User: The target is a bacterial MBL fold metallo-hydrolase.

Target sequence: MKNIILMLTSCLATLSAFSQTDYKIENITIKPIEHATFEINWKGKTFLFDPSVPAEKLRDIPPPQLIFITDIHGDHLNLTTLKGLNLDKATIVASQAVADSLPAELLNKTHVLNNGQSIKLADINIEAIPMYNLPESDSAYHVKGRGNGYVLTLDNRRIYISGDTEDTPEMRDLENIWMAFICMNQPYTMSVEQAAEAVLDFRPKIVFPYHYRGQDGKSDVNQFKQLVNQTDSTITVYTHDWYNGQ

Starting minibinder: MTIDEAYRKFLPIANQFLEKHPDGDPDDEKSLEAFIEFFYENVKDDEDLELLKEFFKDDENAKKFFRFLYI

Here is the predicted structure of the unmutated complex.
């Protein structure tokens, strides 16, 4: 009896270690995976973002209709991962700079969308938002025009994915954002204070801090939540662990 | 050659390194040395290898290239 309980506890702990927390909010399911990689399910459609994790972590994902890539950096763009996906129904949405890095078999499935452009695909509206460091510089880690943040409109719900960016005028001027995924990885992007100030400018209803592992470790996402909620307690902040305890 | 041009040219090898080192420290000197050696071992075209060696002579190029895997 005692050994059976220990074995069941080990199995449950192992199952919990492999289970991902899904966020079911209205008819939208958010499935965080790792770092900047995540999945959205909506109306039987699968949207995949920055799939850069080993293919084994993506084996149970339904064939995506849309794959969004924010930048050329290795933690957003992985050619081996992309080639390992079921792309039969997929359109890759990416900037020209990302598309320039794609081999022909992936490029043939790619719709290029550059900053400020919009398109309708898979019954959603997609807007490409600039993502870049401040002050602007050709030597910055994230130069303006190379990558995309995205705003997706699912029915009447606007979802913002920041990519790797600082609190640009375009971010601070966003309107009617329901849910936002916001990076904060020092020194490459925003501090938690910068990110909190930006969120308090455009006031989404729901925020997921993501992409928050930087040079000196993980940003304090609980401090981010506290800074936001001290000023606006109506904003829901989901401090998900995007690194599986690592 | 610019950092972006080098990165696009050698992206497949960069992805292979990231898969082996998903938790790498882009600011650690030993990790940077392992990264450089990985590229020298895996770039097979002699002309490309010479371009890469010349590019990595500037220590800042190598560091920035390595950071691009994680940021």
């Amino acid at each position: 009896m005692k050994n059976i309980i220990l074995m069941l506890t080990s199995c449950l702990a192992t199952l919990s270690a492999f289970s991902q927390t899904d966020y079911k909010i209205e008819n939208i399911t958010i499935k965080p995976i790792e770092h900047a990689t995540f999945e959205i399910n909506w109306k039987g459609k699968t949207f995949l973002f920055d799939p850069s994790v080993p293919a084994e972590k993506l084996r149970d994902i339904p064939p995506p209709q849309l794959i969004f890539i924010t930048d050329i950096h290795g933690d957003h763009l992985n050619l081996t991962t992309l080639k390992g996906l079921n792309l039969d129904k997929a359109t890759i949405v990416a900037s020209q700079a990302v598309a320039d890095s794609l081999p022909a078999e992936l490029l043939n499935k790619t719709h290029v969308l550059n900053n400020g452009q919009s398109i309708k695909l898979a019954d959603i509206n997609i807007e490409a938002i600039p993502m870049y460091n401040l002050p602007e510089s050709d030597s910055a880690y994230h130069v303006k025009g190379r990558g995309n943040g995205y705003v997706l409109t699912l029915d009447n719900r606007r979802i913002y994915i920041s990519g790797d960016t600082e609190d640009t005028p375009e971010m601070r001027d966003l309107e009617n954002i329901w849910m936002a995924f916001i990076c904060m990885n020092q020194p490459y992007t925003m501090s938690v204070e910068q990110a909190a100030e930006a969120v308090l400018d455009f006031r989404p209803k729901i925020v997921f801090p993501y992409h928050y592992r930087g040079q000196d470790g993980k940003s304090d996402v609980n401090q981010f939540k506290q800074l936001v909620n001290q000023t606006d307690s109506t904003i829901t902040v989901y401090t998900h662990d995007w690194y599986n305890g690592q | 050659m610019t950092i972006d041009e080098a990165y696009r040219k050698f992206l497949p090898i960069a992805n292979q390194f990231l898969e082996k080192h998903p938790d790498g420290d882009p600011d650690d000197e030993k990790s940077l040395e392992a990264f450089i050696e990985f590229f020298y071992e895996n770039v097979k075209d002699d002309e490309d290898l010479e371009l890469l060696k010349e590019f990595f002579k500037d220590d800042e190029n190598a560091k920035k290239f390595f950071r691009f895997l994680y940021i």

Advisor: All structures here are computer models, and the effects on binding are predicted from them, not measured.

User: Would changing the binder's Tyr7 to Arg, Asn15 to Glu and Arg67 to Lys hurt its grip on the target?

Advisor: Yes, predicted binding is much weaker, so the starting design stays. Originally, Tyr7 in helix 1 rests against target Ile72 and His73, Asn15 hydrogen-bonds to the target backbone at Leu77 and Leu79, and Arg67 in helix 4 meets target Tyr141. The variant cannot be placed reliably. Glutamate lacks asparagine's hydrogen-bond donor, which may contribute.

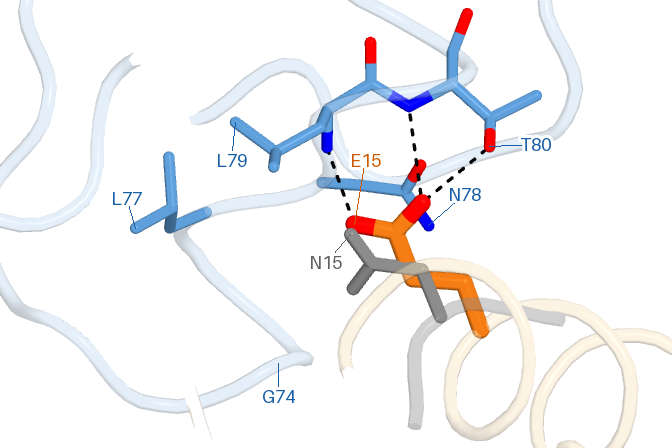
Binder Asn15 to Glu, with the old side chain gray, the new one orange, and target residues including Leu77, Asn78 and Leu79 blue. Throughout, dashed lines are the polar contacts of just the one model drawn; the text counts only contacts that most of the models share.

User: True or false: Tyr7 to Trp, Leu11 to Ile and Leu69 to Lys would cost the binder some binding.

Advisor: True, a large loss is predicted, and none is kept. In the starting design, Leu11 touches target Leu77 and Leu79, while Leu69 shares a backbone hydrogen bond with target Asp75. No dependable bound arrangement emerges for the variant. Tryptophan may be too bulky beside target Ile72 and His73, but its effect is not isolated.

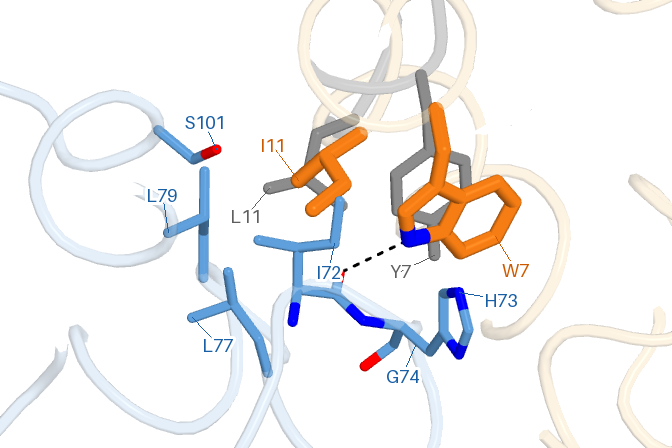
Binder Tyr7 to Trp and Leu11 to Ile, near target Ile72, His73, Leu77 and Leu79.

User: Do Arg67 to Ile, Leu69 to Lys and Ile71 to Phe tend to improve or spoil binding?

Advisor: They are predicted to spoil it badly and are dropped. The binder's terminal Ile71 ordinarily nestles against target His73, Tyr141 and Tyr188, its backbone bonding to target Asp75 and His142. A rigid phenyl ring might not fit there, though the variant's position is too uncertain to tell.

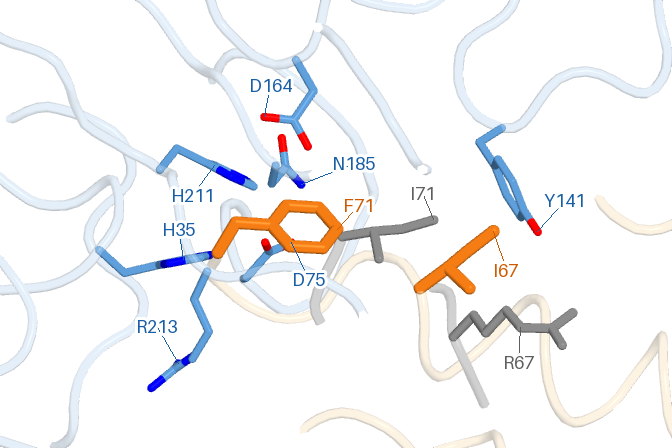
Binder Ile71 to Phe and Arg67 to Ile, overlaid on the earlier design's pose near target Asp75, Tyr141 and His211.

User: Say we put Asp4 to Pro, Asp27 to Leu and Tyr70 to Phe into the binder. Gain, loss, or no real change?

Advisor: A large predicted loss, leaving the start as the best design so far. Binder Asp4 forms a salt bridge with target Arg146, loop residue Asp27 hydrogen-bonds to target Tyr188 and Gln215, and Tyr70 only grazes the target. The variant has no trustworthy placement, perhaps because neither proline nor leucine can replace those polar interactions.

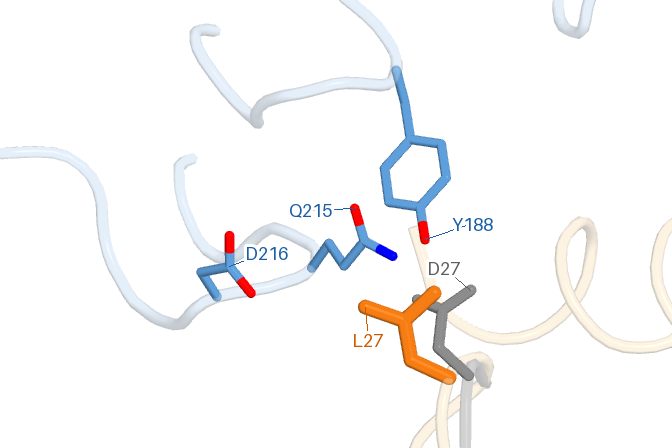
Binder Asp27 to Leu, overlaid on the earlier design's pose near target Tyr188 and Gln215.

User: Would Asn15 to Gln and Leu69 to Met weaken the binder's hold?

Advisor: No, they greatly improve predicted binding, making this the best design so far. Gln15 keeps the hydrogen bonds to the target backbone at Leu77 and Leu79, and leans on target Leu79 instead of Asn78. Met69 only brushes target Gly74 and Asp75, without leucine's backbone bond. Binder Thr2, Ile3 and Asp4 gain contacts with target Asp138, Ser139 and Val143, while Tyr7 and Arg8 lose some. The longer amide may let helix 1 settle better, but the credit belongs to the pair.

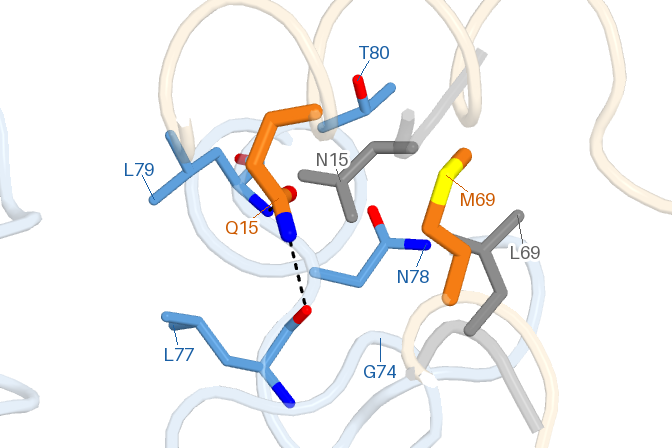
Binder Asn15 to Gln and Leu69 to Met, with target Gly74, Leu77, Asn78 and Leu79.

User: True or false: returning Gln15 to Asn while changing Arg67 to Leu would cost binding.

Advisor: True, modelled binding falls, and neither is kept. Asn15 bonds to the target backbone at Leu79 but misses Leu77, and the new contacts at the binder's N-terminus disappear. Leu67 sits more firmly against target Tyr141 and Tyr188 than arginine does, so the shorter amide seems the likelier cause.

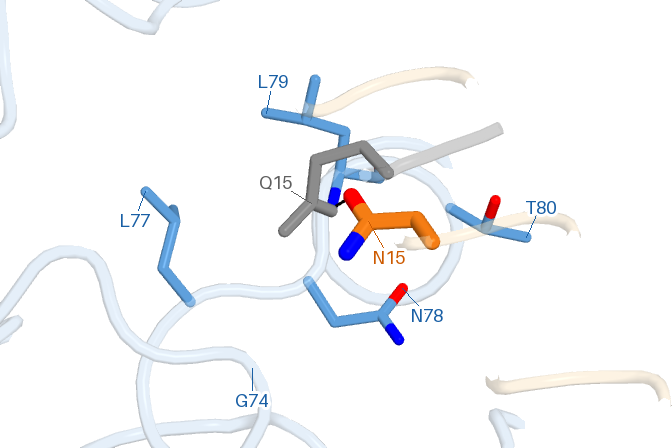
Binder Gln15 to Asn, beside target Leu77, Asn78 and Leu79.

User: Does Arg67 to Leu with Phe68 to Tyr improve or spoil binding?

Advisor: It seems to do neither in the predictions, so the best design so far stands. Leu67 again lies against target Tyr141 and Tyr188. Tyr68 keeps phenylalanine's contacts and adds hydrogen bonds to target Arg146 and the target backbone at Ala140 and Tyr141. The binder's N-terminus loses contacts, possibly cancelling those gains.

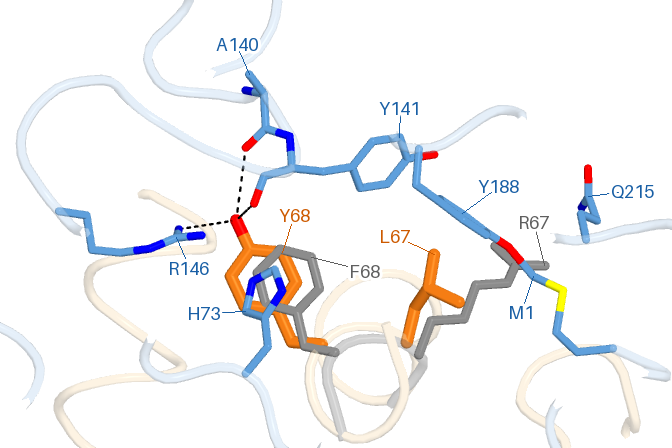
Binder Phe68 to Tyr and Arg67 to Leu, with target His73, Tyr141, Arg146 and Tyr188.

User: Suppose the binder takes Asp4 to Gln, Tyr7 to Val and Met69 to Leu. Gain, loss, or no real change?

Advisor: A large computed loss, and the variant is discarded. It has no reliable bound position to inspect. Neutral glutamine cannot reproduce Asp4's salt bridge to target Arg146, and valine offers target Ile72 and His73 less surface than tyrosine. Either could matter, as could giving up Met69.

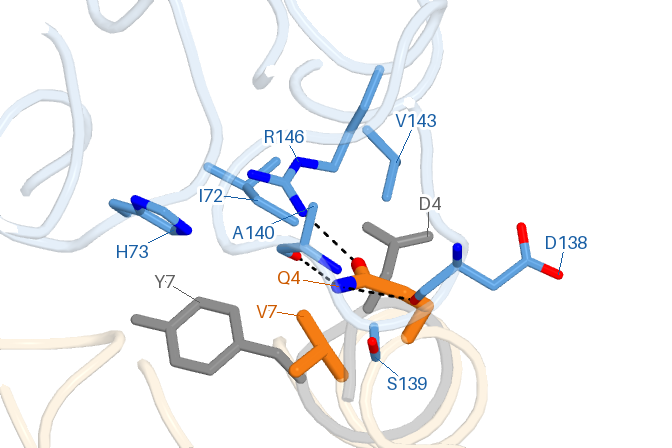
Binder Asp4 to Gln and Tyr7 to Val, near target Ile72, His73 and Arg146.

User: Would Ile3 to Tyr, Tyr7 to Thr and Lys64 to Leu hurt the binder's grip?

Advisor: Yes, predicted binding drops sharply, so none carries forward. Tyr3 trades isoleucine's contact with target Ser139 for a glancing one with Tyr141. Thr7 reaches target Ile72 but no longer His73. Leu64 touches target Tyr141 and Tyr188, but lacks lysine's hydrogen bond to the target's Ser139 backbone. The extra nonpolar contact apparently cannot make up for these losses.

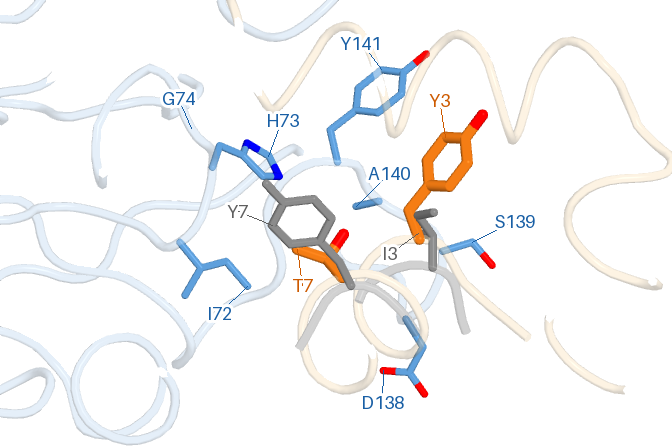
Binder Tyr7 to Thr and Ile3 to Tyr, with target Ile72, His73, Ser139 and Tyr141.

User: True or false: Leu18 to Phe, Asp27 to Glu and Arg67 to His would cost binding.

Advisor: True, the expected loss is large, and all are dropped. Leu18 lies against target Gly74, whereas Phe18 finds no lasting contact. Binder positions 27 and 67 only skim the target before and after, and N-terminal contacts are lost. Leucine may fit against the glycine backbone better than a broad ring does.

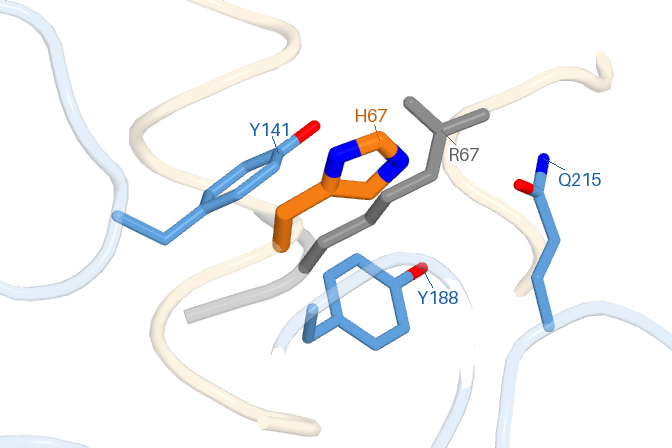
Binder Arg67 to His, near target Tyr141, Tyr188 and Gln215.

User: Do Leu11 to Ile, Lys64 to Arg and Phe68 to Tyr tend to improve or spoil binding?

Advisor: They improve predicted binding, and this becomes the best design so far. Arg64 hydrogen-bonds to the target backbone at both Ser139 and Ala140, where lysine reaches only Ser139. Ile11 keeps target Ile72 and Ser101 but leaves Leu77, while Tyr68 keeps target His73 and Gly74 but leaves Tyr141. Arginine's branched hydrogen-bond donor plausibly suits that stretch of backbone, although no trial isolates it.

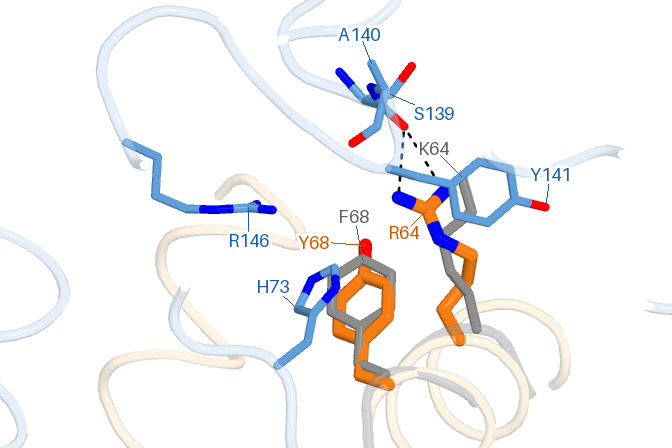
Binder Phe68 to Tyr and Lys64 to Arg, with target His73, Ser139, Ala140 and Tyr141.

User: Say we introduce Arg8 to Met and Tyr70 to Phe. Gain, loss, or no real change?

Advisor: A predicted loss, so neither stays. Met8 retains arginine's contact with target Ile72 but swaps Arg146 for Ala97, and position 70 remains marginal. Despite new hydrogen bonds elsewhere, binder Ile11 loses target Ile72 and Ser101, and Gln15 stops leaning on target Leu79, suggesting a less snug helix 1.

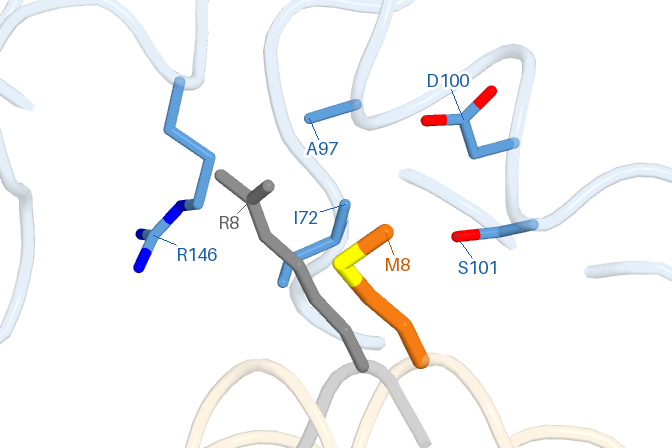
Binder Arg8 to Met, among target Ile72, Ala97 and Arg146.

User: Would Phe39 to Val and Leu51 to Glu loosen the binder's hold?

Advisor: Yes, modelled binding weakens, and both are dropped. These positions, in helices 2 and 3, have no persistent target contact before or after, and contacts gained elsewhere do not explain the result. Shrinking one hydrophobic side chain and charging another might disturb the binder's own fold.

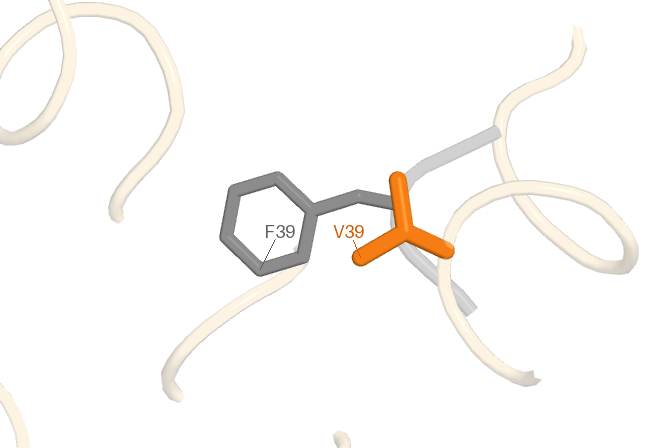
Binder Phe39 to Val, with no target residue close enough to draw.

User: True or false: Arg8 to Met, Lys63 to Arg and Tyr70 to Phe would cost binding.

Advisor: True, binding is predicted to fall, leaving the best design so far unchanged. Neither side chain at 63 engages the target steadily, and position 70 still only grazes it. Met8 again trades target Arg146 for Ala97, Ile11 loses target Ile72 and Ser101, and Leu18 leaves target Gly74. Adding Arg63 does not rescue the other two substitutions.

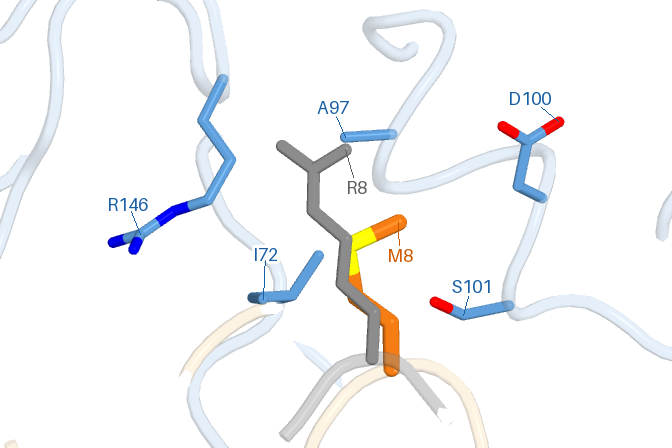
Binder Arg8 to Met, with target Ile72, Ala97, Ser101 and Arg146.

User: Do Asp4 to Met, Leu18 to Arg and Glu19 to Gln improve or spoil binding?

Advisor: They spoil predicted binding severely and are not kept. Met4 touches target Ile72 but forfeits the salt bridge to Arg146, and Gln19 retains little of glutamate's contact with target Thr80. Arg18 adds a hydrogen bond to the target's Gly74 backbone, yet the binder shifts, losing Ile11's earlier contacts and Arg64's bond to target Ser139. The missing charge pair may help explain the shift.

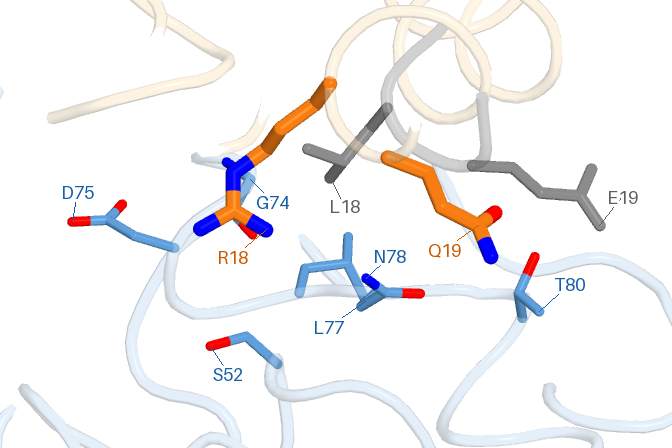
Binder Leu18 to Arg and Glu19 to Gln, near target Gly74, Asp75 and Thr80.

User: Suppose we make Gly24 to Ala and Asp45 to Asn. Gain, loss, or no real change?

Advisor: A large predicted loss, so both are set aside. Neither loop position holds a target contact in either design, so the cause is unclear. Binder Ile11 moves from target Ile72 and Ser101 to Leu79. Glycine permits backbone angles that alanine disfavors, so altered loop geometry is one possibility.

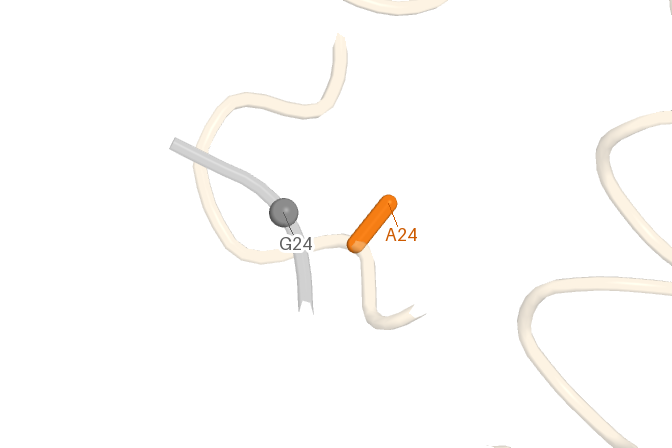
Binder Gly24 to Ala, with no target residue near enough to show.

User: Would Arg8 to Met and Leu18 to Met hurt the binder's grip?

Advisor: Yes, computed binding weakens, and neither is adopted. Met8 touches target Ile72 and Ser101 but not Arg146, while Met18 only brushes target Gly74, where leucine sits closely. Binder Ile11 loses target Ile72 and Ser101, as in every Met8 variant. That suggests Arg8 helps seat the helix, though it never changes alone.

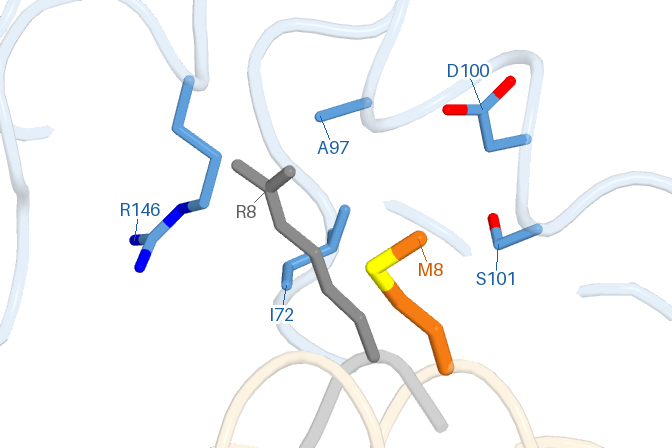
Binder Arg8 to Met, beside target Ile72, Ser101 and Arg146.

User: Which design is best overall?

Advisor: The one combining Asn15 to Gln and Leu69 to Met with Leu11 to Ile, Lys64 to Arg and Phe68 to Tyr. Its predicted binding is far better than the start's, and its interface is modelled with confidence.

Final sequence: MTIDEAYRKFIPIAQQFLEKHPDGDPDDEKSLEAFIEFFYENVKDDEDLELLKEFFKDDENAKRFFRYMYI

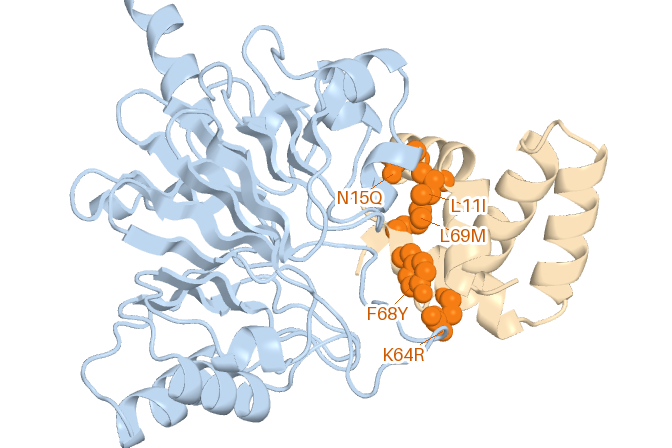
The final complex, with the target pale blue, the binder pale orange, and side chains that differ from the start as orange spheres.

User: What does this target want from a binder?

Advisor: The predictions favor close packing around target Ile72, His73 and Gly74, flanked by hydrogen bonds to exposed loop backbone. On binder helix 1, that means an acidic Asp4 for target Arg146, an aromatic Tyr7 for target Ile72 and His73, and long Arg8 and branched Ile11 around the same isoleucine. Gln15 offers an amide to the target backbone at Leu77 and Leu79, while Ile3, Leu18 and Glu19 cover target Ser139, Gly74 and Thr80, respectively.

On helix 4, they favor a long donor, Arg64, for the target backbone at Ser139 and Ala140, and a ring at 68 against target His73. The backbones of binder residues 68 and 69 bond to target Gly74 and Asp75, and the nonpolar terminal Ile71 meets target Tyr188.

Because the substitutions come in groups, individual preferences remain inferences. The predictions disfavor variants that remove Asp4's charge, replace Tyr7 or Leu18, or put methionine at 8 or lysine at 69. They also favor preserving the binder's loops and hydrophobic residues away from the interface.